The nanobody in this example covers a largely helical surface of a regulatory LuxR family protein from Pseudonocardiaceae. A stretch near the target's N-terminus and a helix later in the chain present aromatic and aliphatic side chains, bordered by serines, charged residues and loops. All structures and binding outcomes described here come from computational prediction, not from measurement.

Target sequence: MQSRLSAESFSALSERELQVLEVIARDKTDREVARHLGIRERTVRAHVGRIIVKLGVASRVGAAVAFVRWNAGERGCDCSRVAEKPMVALVGGTPH

Starting nanobody: QVQLVESGGGLVQPGGSLRLSCAASRSVSSFFYVGWYRQAPGKERESVASHYAYLSPRYADSVKGRFTISRDNAKNTVYLQMNSLKPEDTAVYYCTTLEFGKGEYSWGQGTQVTVSS

Predicted structure:
């Protein structure tokens, strides 16, 4: 079952994990990701493992699909409407 | 939570420019997402500009080509450059962010922009 992820879901990643996810979503191998980011392949594999856990998806493919769907939704979305802004609810939206 | 303080608002004539600043209490490099929202009197808050790390910035159709979001890591500040301002741009402008590793948005207090003759 594929759940719809939000910006908050992806914000749980570290900066490096997001960089890895963005590259694997372009249909790249771990070796290609490693070369692109200037890190070791085993480090990429470790990042992929953490991405899978943090996003709550079943696999590397699941992570890539979730990212592509989220990114396409953001790019195809009319961002001028209130429903598309960060969820600032009546109670939870009070700034401190 | 990160503290955000907007500044740079004011009164400006149509066609003028303003540069809004959003000073952050933590490094802007830690921001997964930065955004600018605005709210005019009697209207709902709307997104003006958004920038997710490593993706292209996005803008509301009403401001495309006139507004630019940017970050300055050295000054720990997010900017909104507003050119060719129009009366309909009059609003309180807020910056917001979502940090890597966090699940909650932080908001600034807002800065007033008034575009009027």
């Amino acid at each position: 079952m594929q759940s719809r992820l939000s910006a908050e879901s992806f914000s749980a990643l570290s900066e490096r994990e997001l960089q890895v996810l963005e590259v694997i979503a372009r249909d790249k191998t771990d070796r290609e990701v490693a070369r692109h980011l200037g890190i070791r392949e085993r480090t990429v594999r470790a990042h992929v493992g953490r991405i899978i856990v943090k996003l709550g998806v079943a696999s590397r493919v699941g992570a890539a699909v979730a990212f592509v769907r989220w990114n396409a939704g953001e790019r195809g979305c009319d961002c001028s409407r209130v429903a598309e802004k960060p969820m600032v609810a009546l109670v939870g939206g009070t700034p401190h | 939570q990160v503290q955000l303080v907007e500044s740079g608002g004011g009164l400006v004539q149509p066609g003028g420019s303003l540069r809004l600043s959003c000073a952050a209490s933590r490094s802007v490099s830690s921001f997964f997402y930065v955004g600018w929202y605005r709210q005019a009197p009697g209207k709902e808050r709307e997104s003006v500009a958004s920038h997710y790390a490593y993706l292209s910035p996005r803008y509301a159709d009403s401001v495309k080509g006139r507004f630019t979001i940017s970050r300055d890591n050295a000054k720990n500040t997010v900017y909104l450059q507003m050119n060719s301002l129009k009366p309909e741009d009059t609003a309180v402008y807020y910056c917001t962010t979502l940090e890597f590793g966090k699940g909650e948005y932080s908001w600034g207090q807002g800065t007033q922009v008034t575009v009027s003759s």

Residues are numbered sequentially along each chain, without an antibody numbering scheme, and edits always refer to the binder. At the start, F32 in the binder's CDR1 rests against target A7, F10, S11, L18 and W70. From CDR2, Y52 and L55 also reach target W70, Y54 hydrogen-bonds to target E15 and Q19, and R58 forms a salt bridge with target E74. CDR3 runs along the target from A7 to L18. This design serves as the current lead until a variant outscores it.

The variant Y54I/L55F/F100L scores far below the starting design. Isoleucine cannot make the hydrogen bonds of Y54, L55 grows bulkier beside target F67 and W70, and F100 gives up the ring that lay on target S14, E15 and L18. No reliable pose emerges, so the damage cannot be traced to one edit.

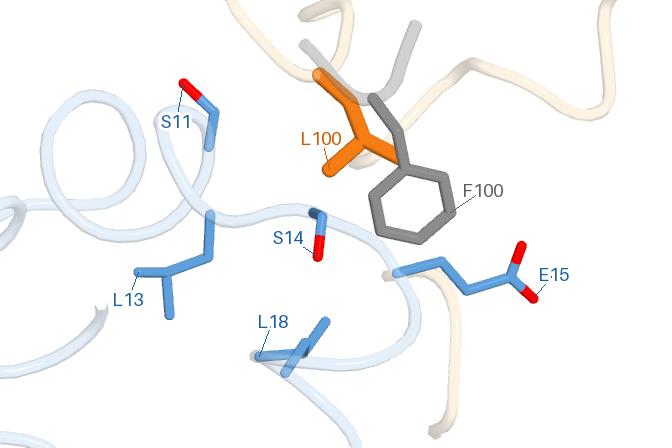
F100L is shown near target S14, E15 and L18, with the old side chain gray, the new one orange and target residues blue. Dashes in these pictures mark polar contacts in a single prediction; a bond that most other predictions lack is treated as absent in the text.

S56Y/K102R brings a predicted gain. In CDR2, S56 only grazed target R75, whereas tyrosine lies against target R81 and E84, plausibly because its ring can reach their long side chains. In CDR3, position 102 bonds to target S11 through its backbone both before and after. The pose shifts: binder G103 gains a backbone hydrogen bond to target S11, while binder Y54, L55 and R58 lose their packing on target Q19, W70 and R75, respectively. Both edits pass into the current lead.

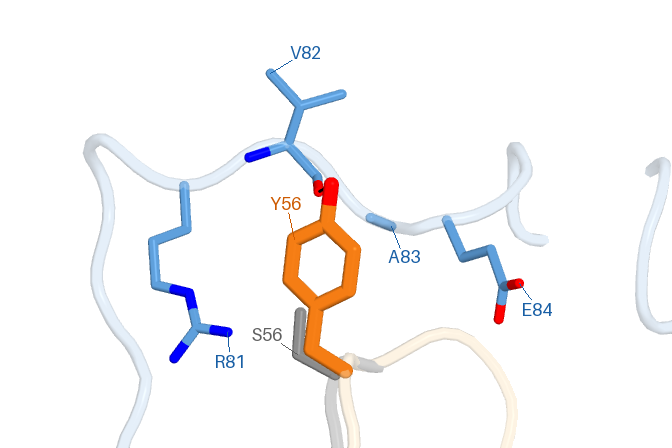
S56Y is shown with target R81 and E84, the old binder laid onto the new pose.

With Y52F/Y54W/G103S, computed binding goes down. F52 still touches target A7 and W70 but exchanges R75 for E74. Binder Y54, which in the current lead bonds to target E15 and packs on L90 and V91, becomes a tryptophan that contacts target L18 and W70 and bonds to N71. S103 bonds to the backbone of target E8 instead of S11. The pose shifts, and these traded contacts do not clearly explain the loss.

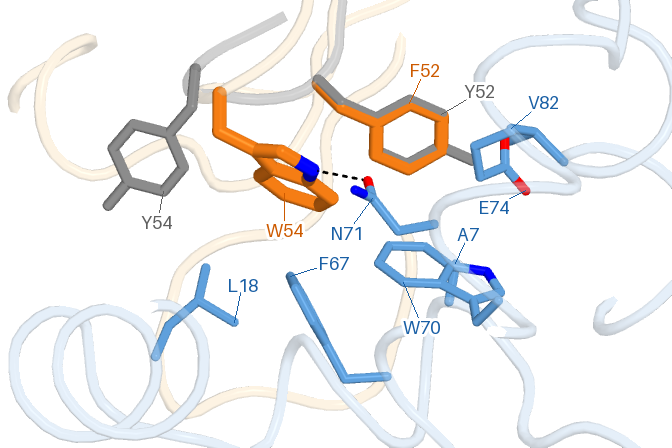
Y54W and Y52F are shown with target A7, L18, W70, N71 and E74, the old binder laid onto the new pose.

The calculation strongly disfavors F100M/G103E. No dependable complex is modelled. Methionine replaces the flat ring on target S14, E15 and L18 with a flexible chain, and glutamate puts a negative charge where glycine bonded to target S11, near the acidic target E8. Either change could unsettle CDR3.

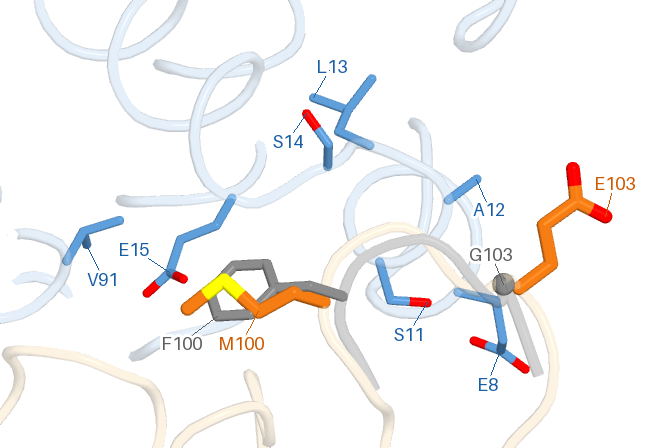
G103E and F100M are shown with target E8, S11, S14 and E15, the variant laid onto the earlier pose.

R58Q/F100R gives a large predicted loss. Binder R58 now contacts only target G76, whereas F100 covers part of the helical patch. Arginine at 100 might seem a good partner for target E15, but it is a poor substitute for a ring against L18. The pose is too uncertain to test that explanation.

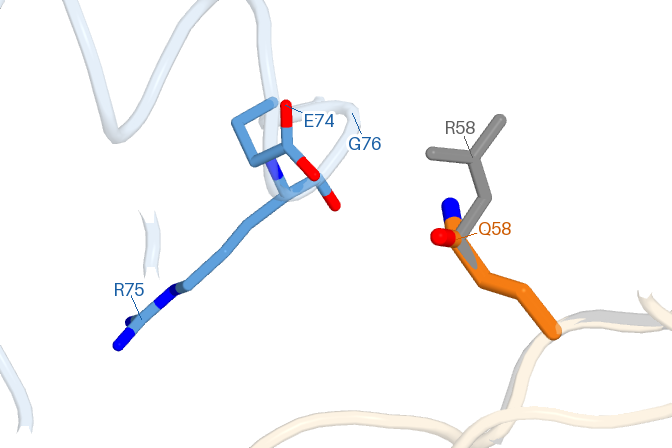
R58Q is shown with target E74, R75 and G76, the variant laid onto the earlier pose.

For F32G/L55I, computed binding falls sharply. Glycine removes the whole side chain that fitted against target F10, S11, L18 and W70, while isoleucine only reshapes the one touching target R75. The lost hydrophobic packing is the likelier cause, although the edits are not separated and no trustworthy pose results.

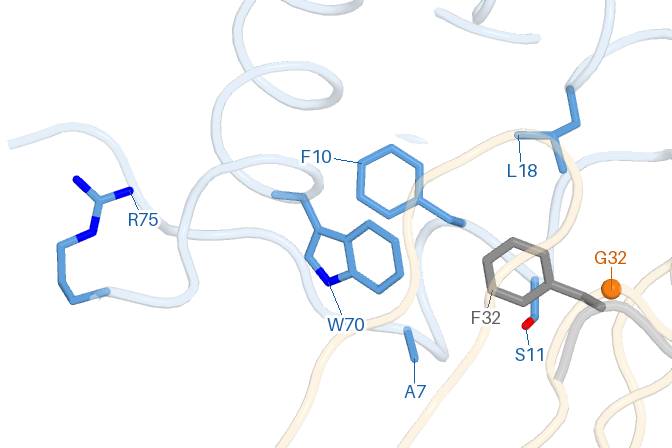
F32G is shown with target F10, S11, L18 and W70.

Y54W/Y105A scores about level with the current lead. In a shifted pose, W54 gives up the bond to target E15 but bonds to N71 and packs on L18, W70 and L90. In CDR3, alanine nearly loses the contact Y105 made with target E8. That contact may be dispensable, or the tryptophan may compensate for it. Neither edit is kept.

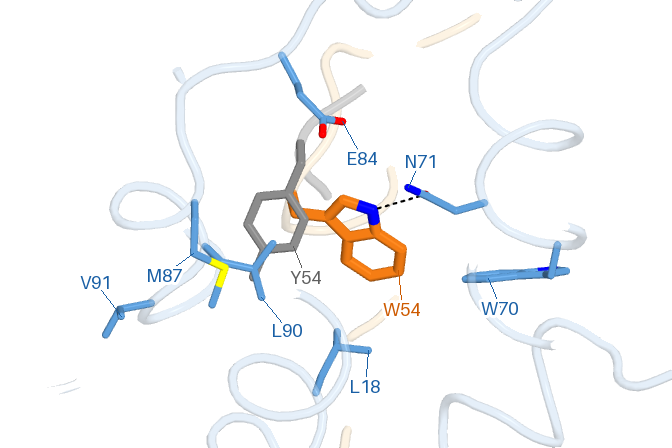
Y54W is shown with target L18, W70, N71 and L90.

Y52N/G101Y/G103Y is heavily disfavored by the calculation. Asparagine removes the ring that met target A7, W70 and R75. The glycines held the CDR3 backbone against the target, G101 bonding to S11 and L13 and G103 to S11. Tyrosines could crowd this close approach, but there is no credible pose to inspect.

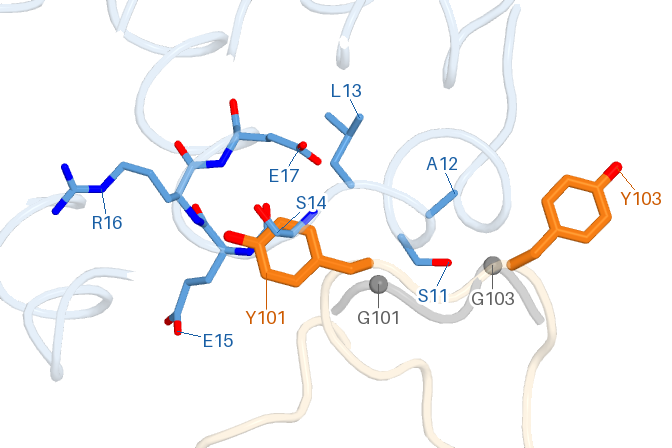
G101Y and G103Y are shown with target S11, A12 and L13, the variant laid onto the earlier pose.

A steep predicted loss follows Y52I/Y54M. Both CDR2 positions stay hydrophobic, yet the binder finds no well-defined placement. Ring shape may matter against target W70 and R75 at position 52, and methionine cannot replace the hydroxyl that Y54 offered to target E15.

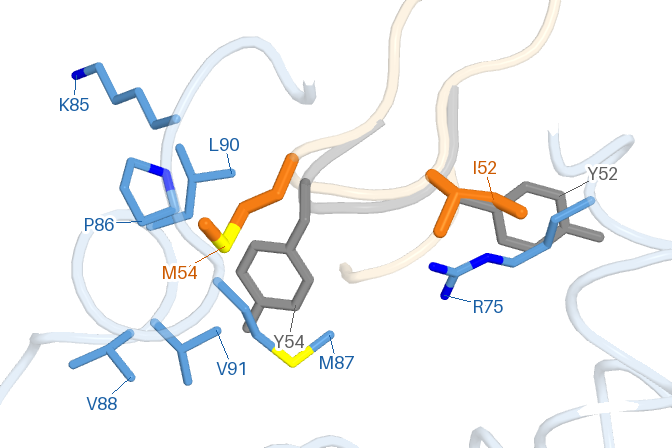
Y54M and Y52I are shown with target R75, L90 and V91, the variant laid onto the earlier pose.

L55E/G103M/E104T scores well below the current lead. Binder L55 lay against target R75, G103 bonded to target S11, and E104 only brushed that serine. Glutamate at 55 could in principle pair with the arginine, but no convincing complex forms, and the individual effects remain unknown.

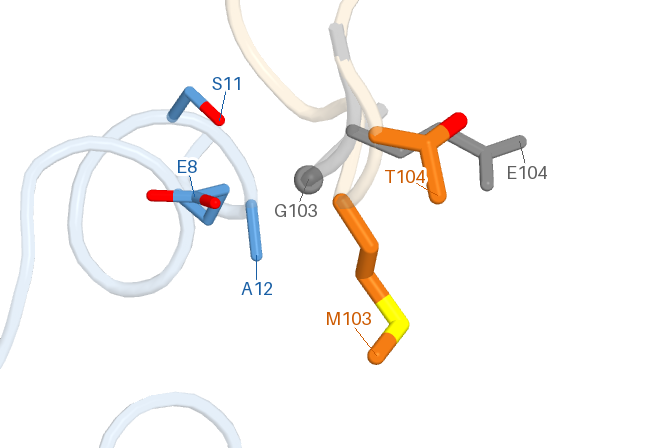
G103M and E104T are shown with target E8, S11 and A12, the variant laid onto the earlier pose.

Computed binding drops a long way with F32V/L55F/F100N. Binder F32 and F100 both packed on target L18, and they become a small branched residue and a polar one. A new ring at 55, where leucine met target R75, does not rescue the pose, which is unresolved. Losing cover over the hydrophobic patch is a reasonable explanation.

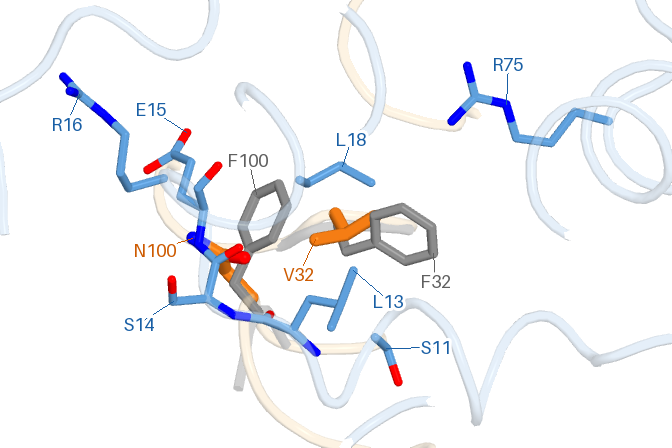
F32V and F100N are shown with target S11, E15 and L18, the variant laid onto the earlier pose.

R102K/E104R/Y105K produces a large predicted loss. K102 keeps the backbone bond to target S11, but R104 and K105 make only glancing contact with target E8, on which Y105 had packed. Positive charge near this glutamate thus yields no salt bridge. The shifted pose even adds a hydrogen bond from binder Y52 to target E74, so the contacts do not account for the size of the drop.

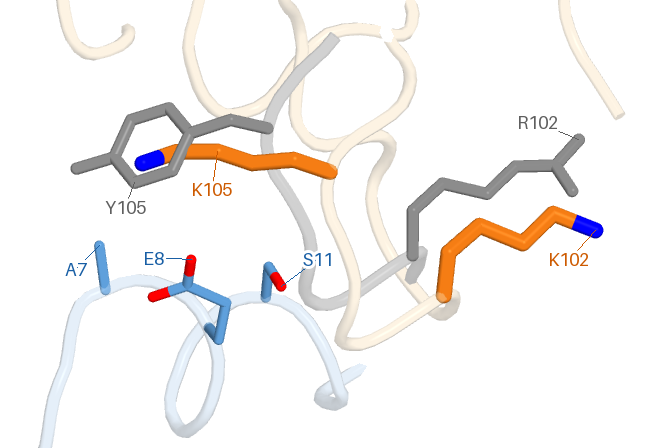
R102K and Y105K are shown with target A7, E8 and S11.

The calculation puts A53L/L98I/Y105W far beneath the current lead. Binder A53 scarcely reached target R75, L98 fitted against target A7, E8 and S11, and Y105 lay on E8. Extra bulk at 53 and 105, or branching near the backbone at 98, may spoil the fit, though the model offers no firm pose.

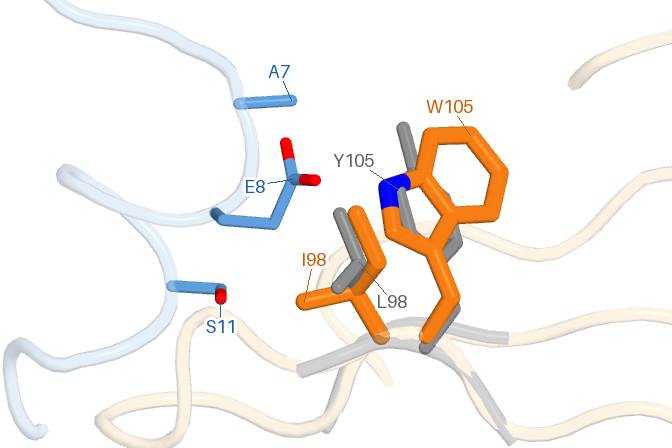
Y105W and L98I are shown with target A7, E8 and S11, the variant laid onto the earlier pose.

Y54F/G101Y sends computed binding far down. The binder adopts a different pose. F54, lacking the hydroxyl that bonded to target E15, occupies the patch around target F10, L18 and W70 that binder F32 had covered. Y101 leaves target S11 and L13 to bond with E22 and N71. Plentiful new contacts need not make up for the arrangement they displace.

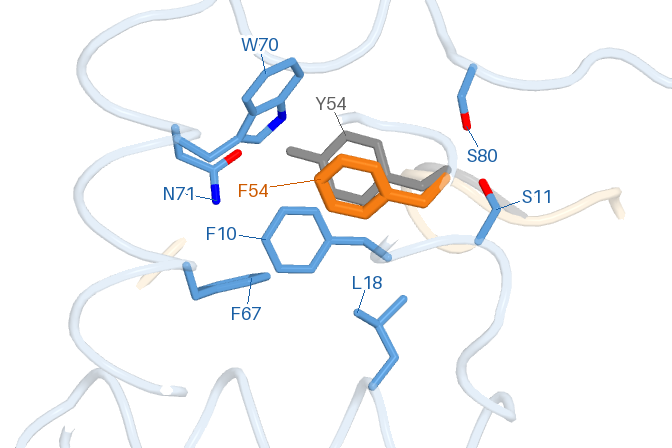
Y54F is shown with target F10, L18, F67 and W70, the old binder laid onto the new pose.

Y52N/Y54L/R102K also scores far lower. Its pose is uncertain. The lysine edit can leave the backbone bond to target S11 intact, as seen earlier, so suspicion falls more on the CDR2 tyrosines, whose packing on target W70 and hydrogen bond to target E15 may be hard to replace.

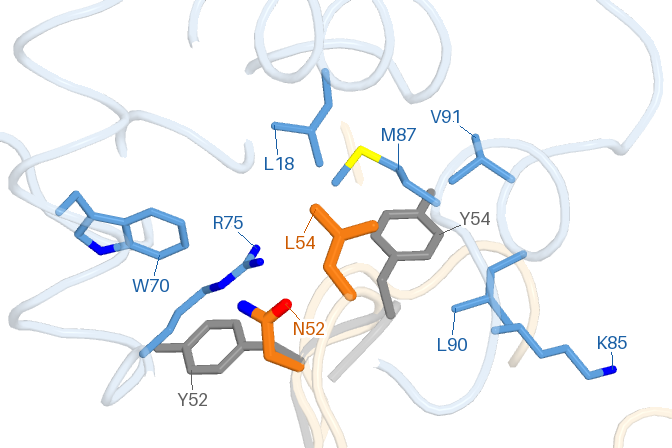
Y54L and Y52N are shown with target W70, R75, L90 and V91, the variant laid onto the earlier pose.

With L55Y/Y56V/G103R, computed binding rises sharply. Y55 retains leucine's contact with target R75, adds packing on E22 and M87, and hydrogen-bonds to E22. As the pose shifts, binder Y54 moves its hydrogen bond from target E15 to E22, so neighboring hydroxyls share one carboxylate. V56 gives up the packing on target R81 and E84 and has no persistent contact. R103 packs on target A12 and bonds to the backbone of target K54, showing that this position can accept a long side chain. The new hydrogen bonds plausibly contribute, but no edit can be credited alone. All three enter the current lead.

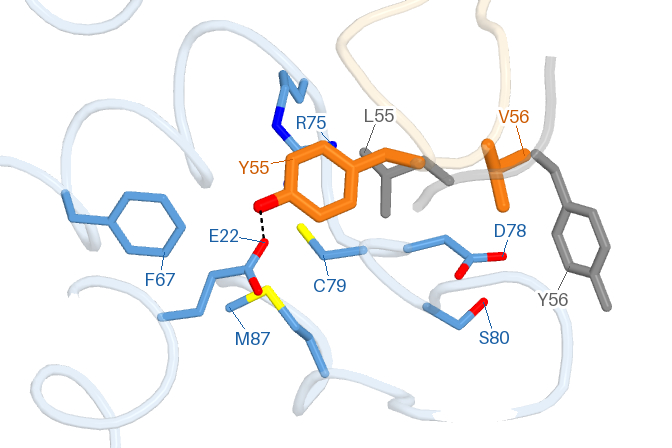
L55Y and Y56V are shown with target E22, R75 and M87.

Y55L/V56S/R103G is strongly disfavored against this new lead. It removes the side chains that bonded from position 55 to target E22 and from 103 to target K54, and no reliable pose remains. The sequence differs from the previous lead only in having serine for tyrosine at 56, which suggests that Y56 helped in that earlier setting.

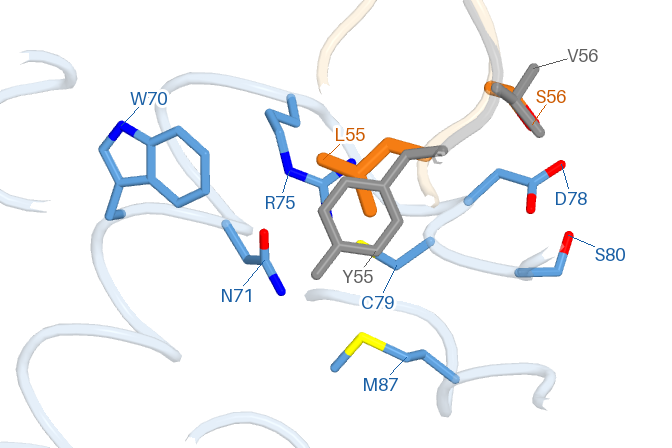
Y55L and V56S are shown with target R75, S80 and M87, the variant laid onto the earlier pose.

Y54V/L98F/R102P leads to a large predicted loss. Valine cannot bond to target E22 as Y54 did, phenylalanine may crowd target A7, E8 and S11, and proline lacks the backbone NH that R102 could offer to target S11. Any of these might explain why the binder has no settled placement.

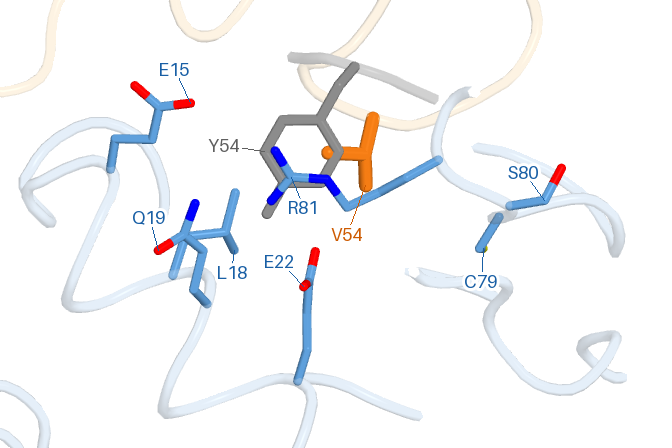
Y54V is shown with target E22 and R81, the variant laid onto the earlier pose.

The best design overall carries L55Y/S56V/K102R/G103R. It scores far above the starting nanobody, and its predicted interface is confident.

Final nanobody: QVQLVESGGGLVQPGGSLRLSCAASRSVSSFFYVGWYRQAPGKERESVASHYAYYVPRYADSVKGRFTISRDNAKNTVYLQMNSLKPEDTAVYYCTTLEFGRREYSWGQGTQVTVSS

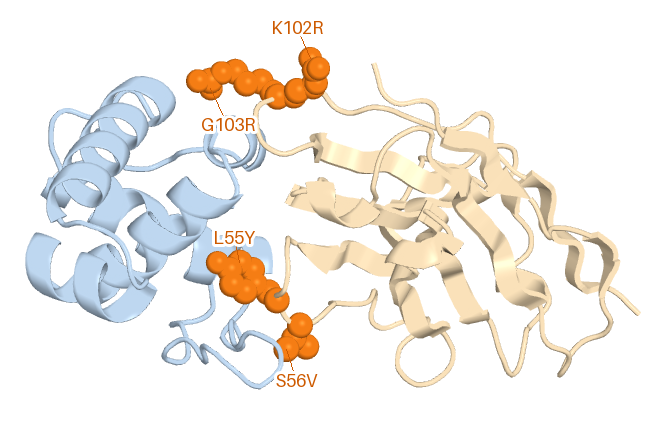
The whole final complex is shown with the target pale blue, the binder pale orange and side chains that differ from the start as orange spheres.

Against this target, the predictions favor aromatic side chains at binder positions 32, 52 and 100, covering the surface around target A7, F10, L18 and W70, with leucine at 98 beside them. They favor tyrosines at 54 and 55, which can both pack and donate hydrogen bonds to target E22. In CDR3 they favor glycine at 101 and a backbone at 102 free to bond to target S11, with arginine at 103 reaching the backbone of target K54. Position 56 needs no steady contact in the final pose, and the ring at 105 may be optional. Because the edits came in groups, the warnings are inferences: avoid non-aromatic replacements at 32, 52, 54 and 100, bulk at 101, proline at 102, and charges added merely because an opposite charge lies nearby.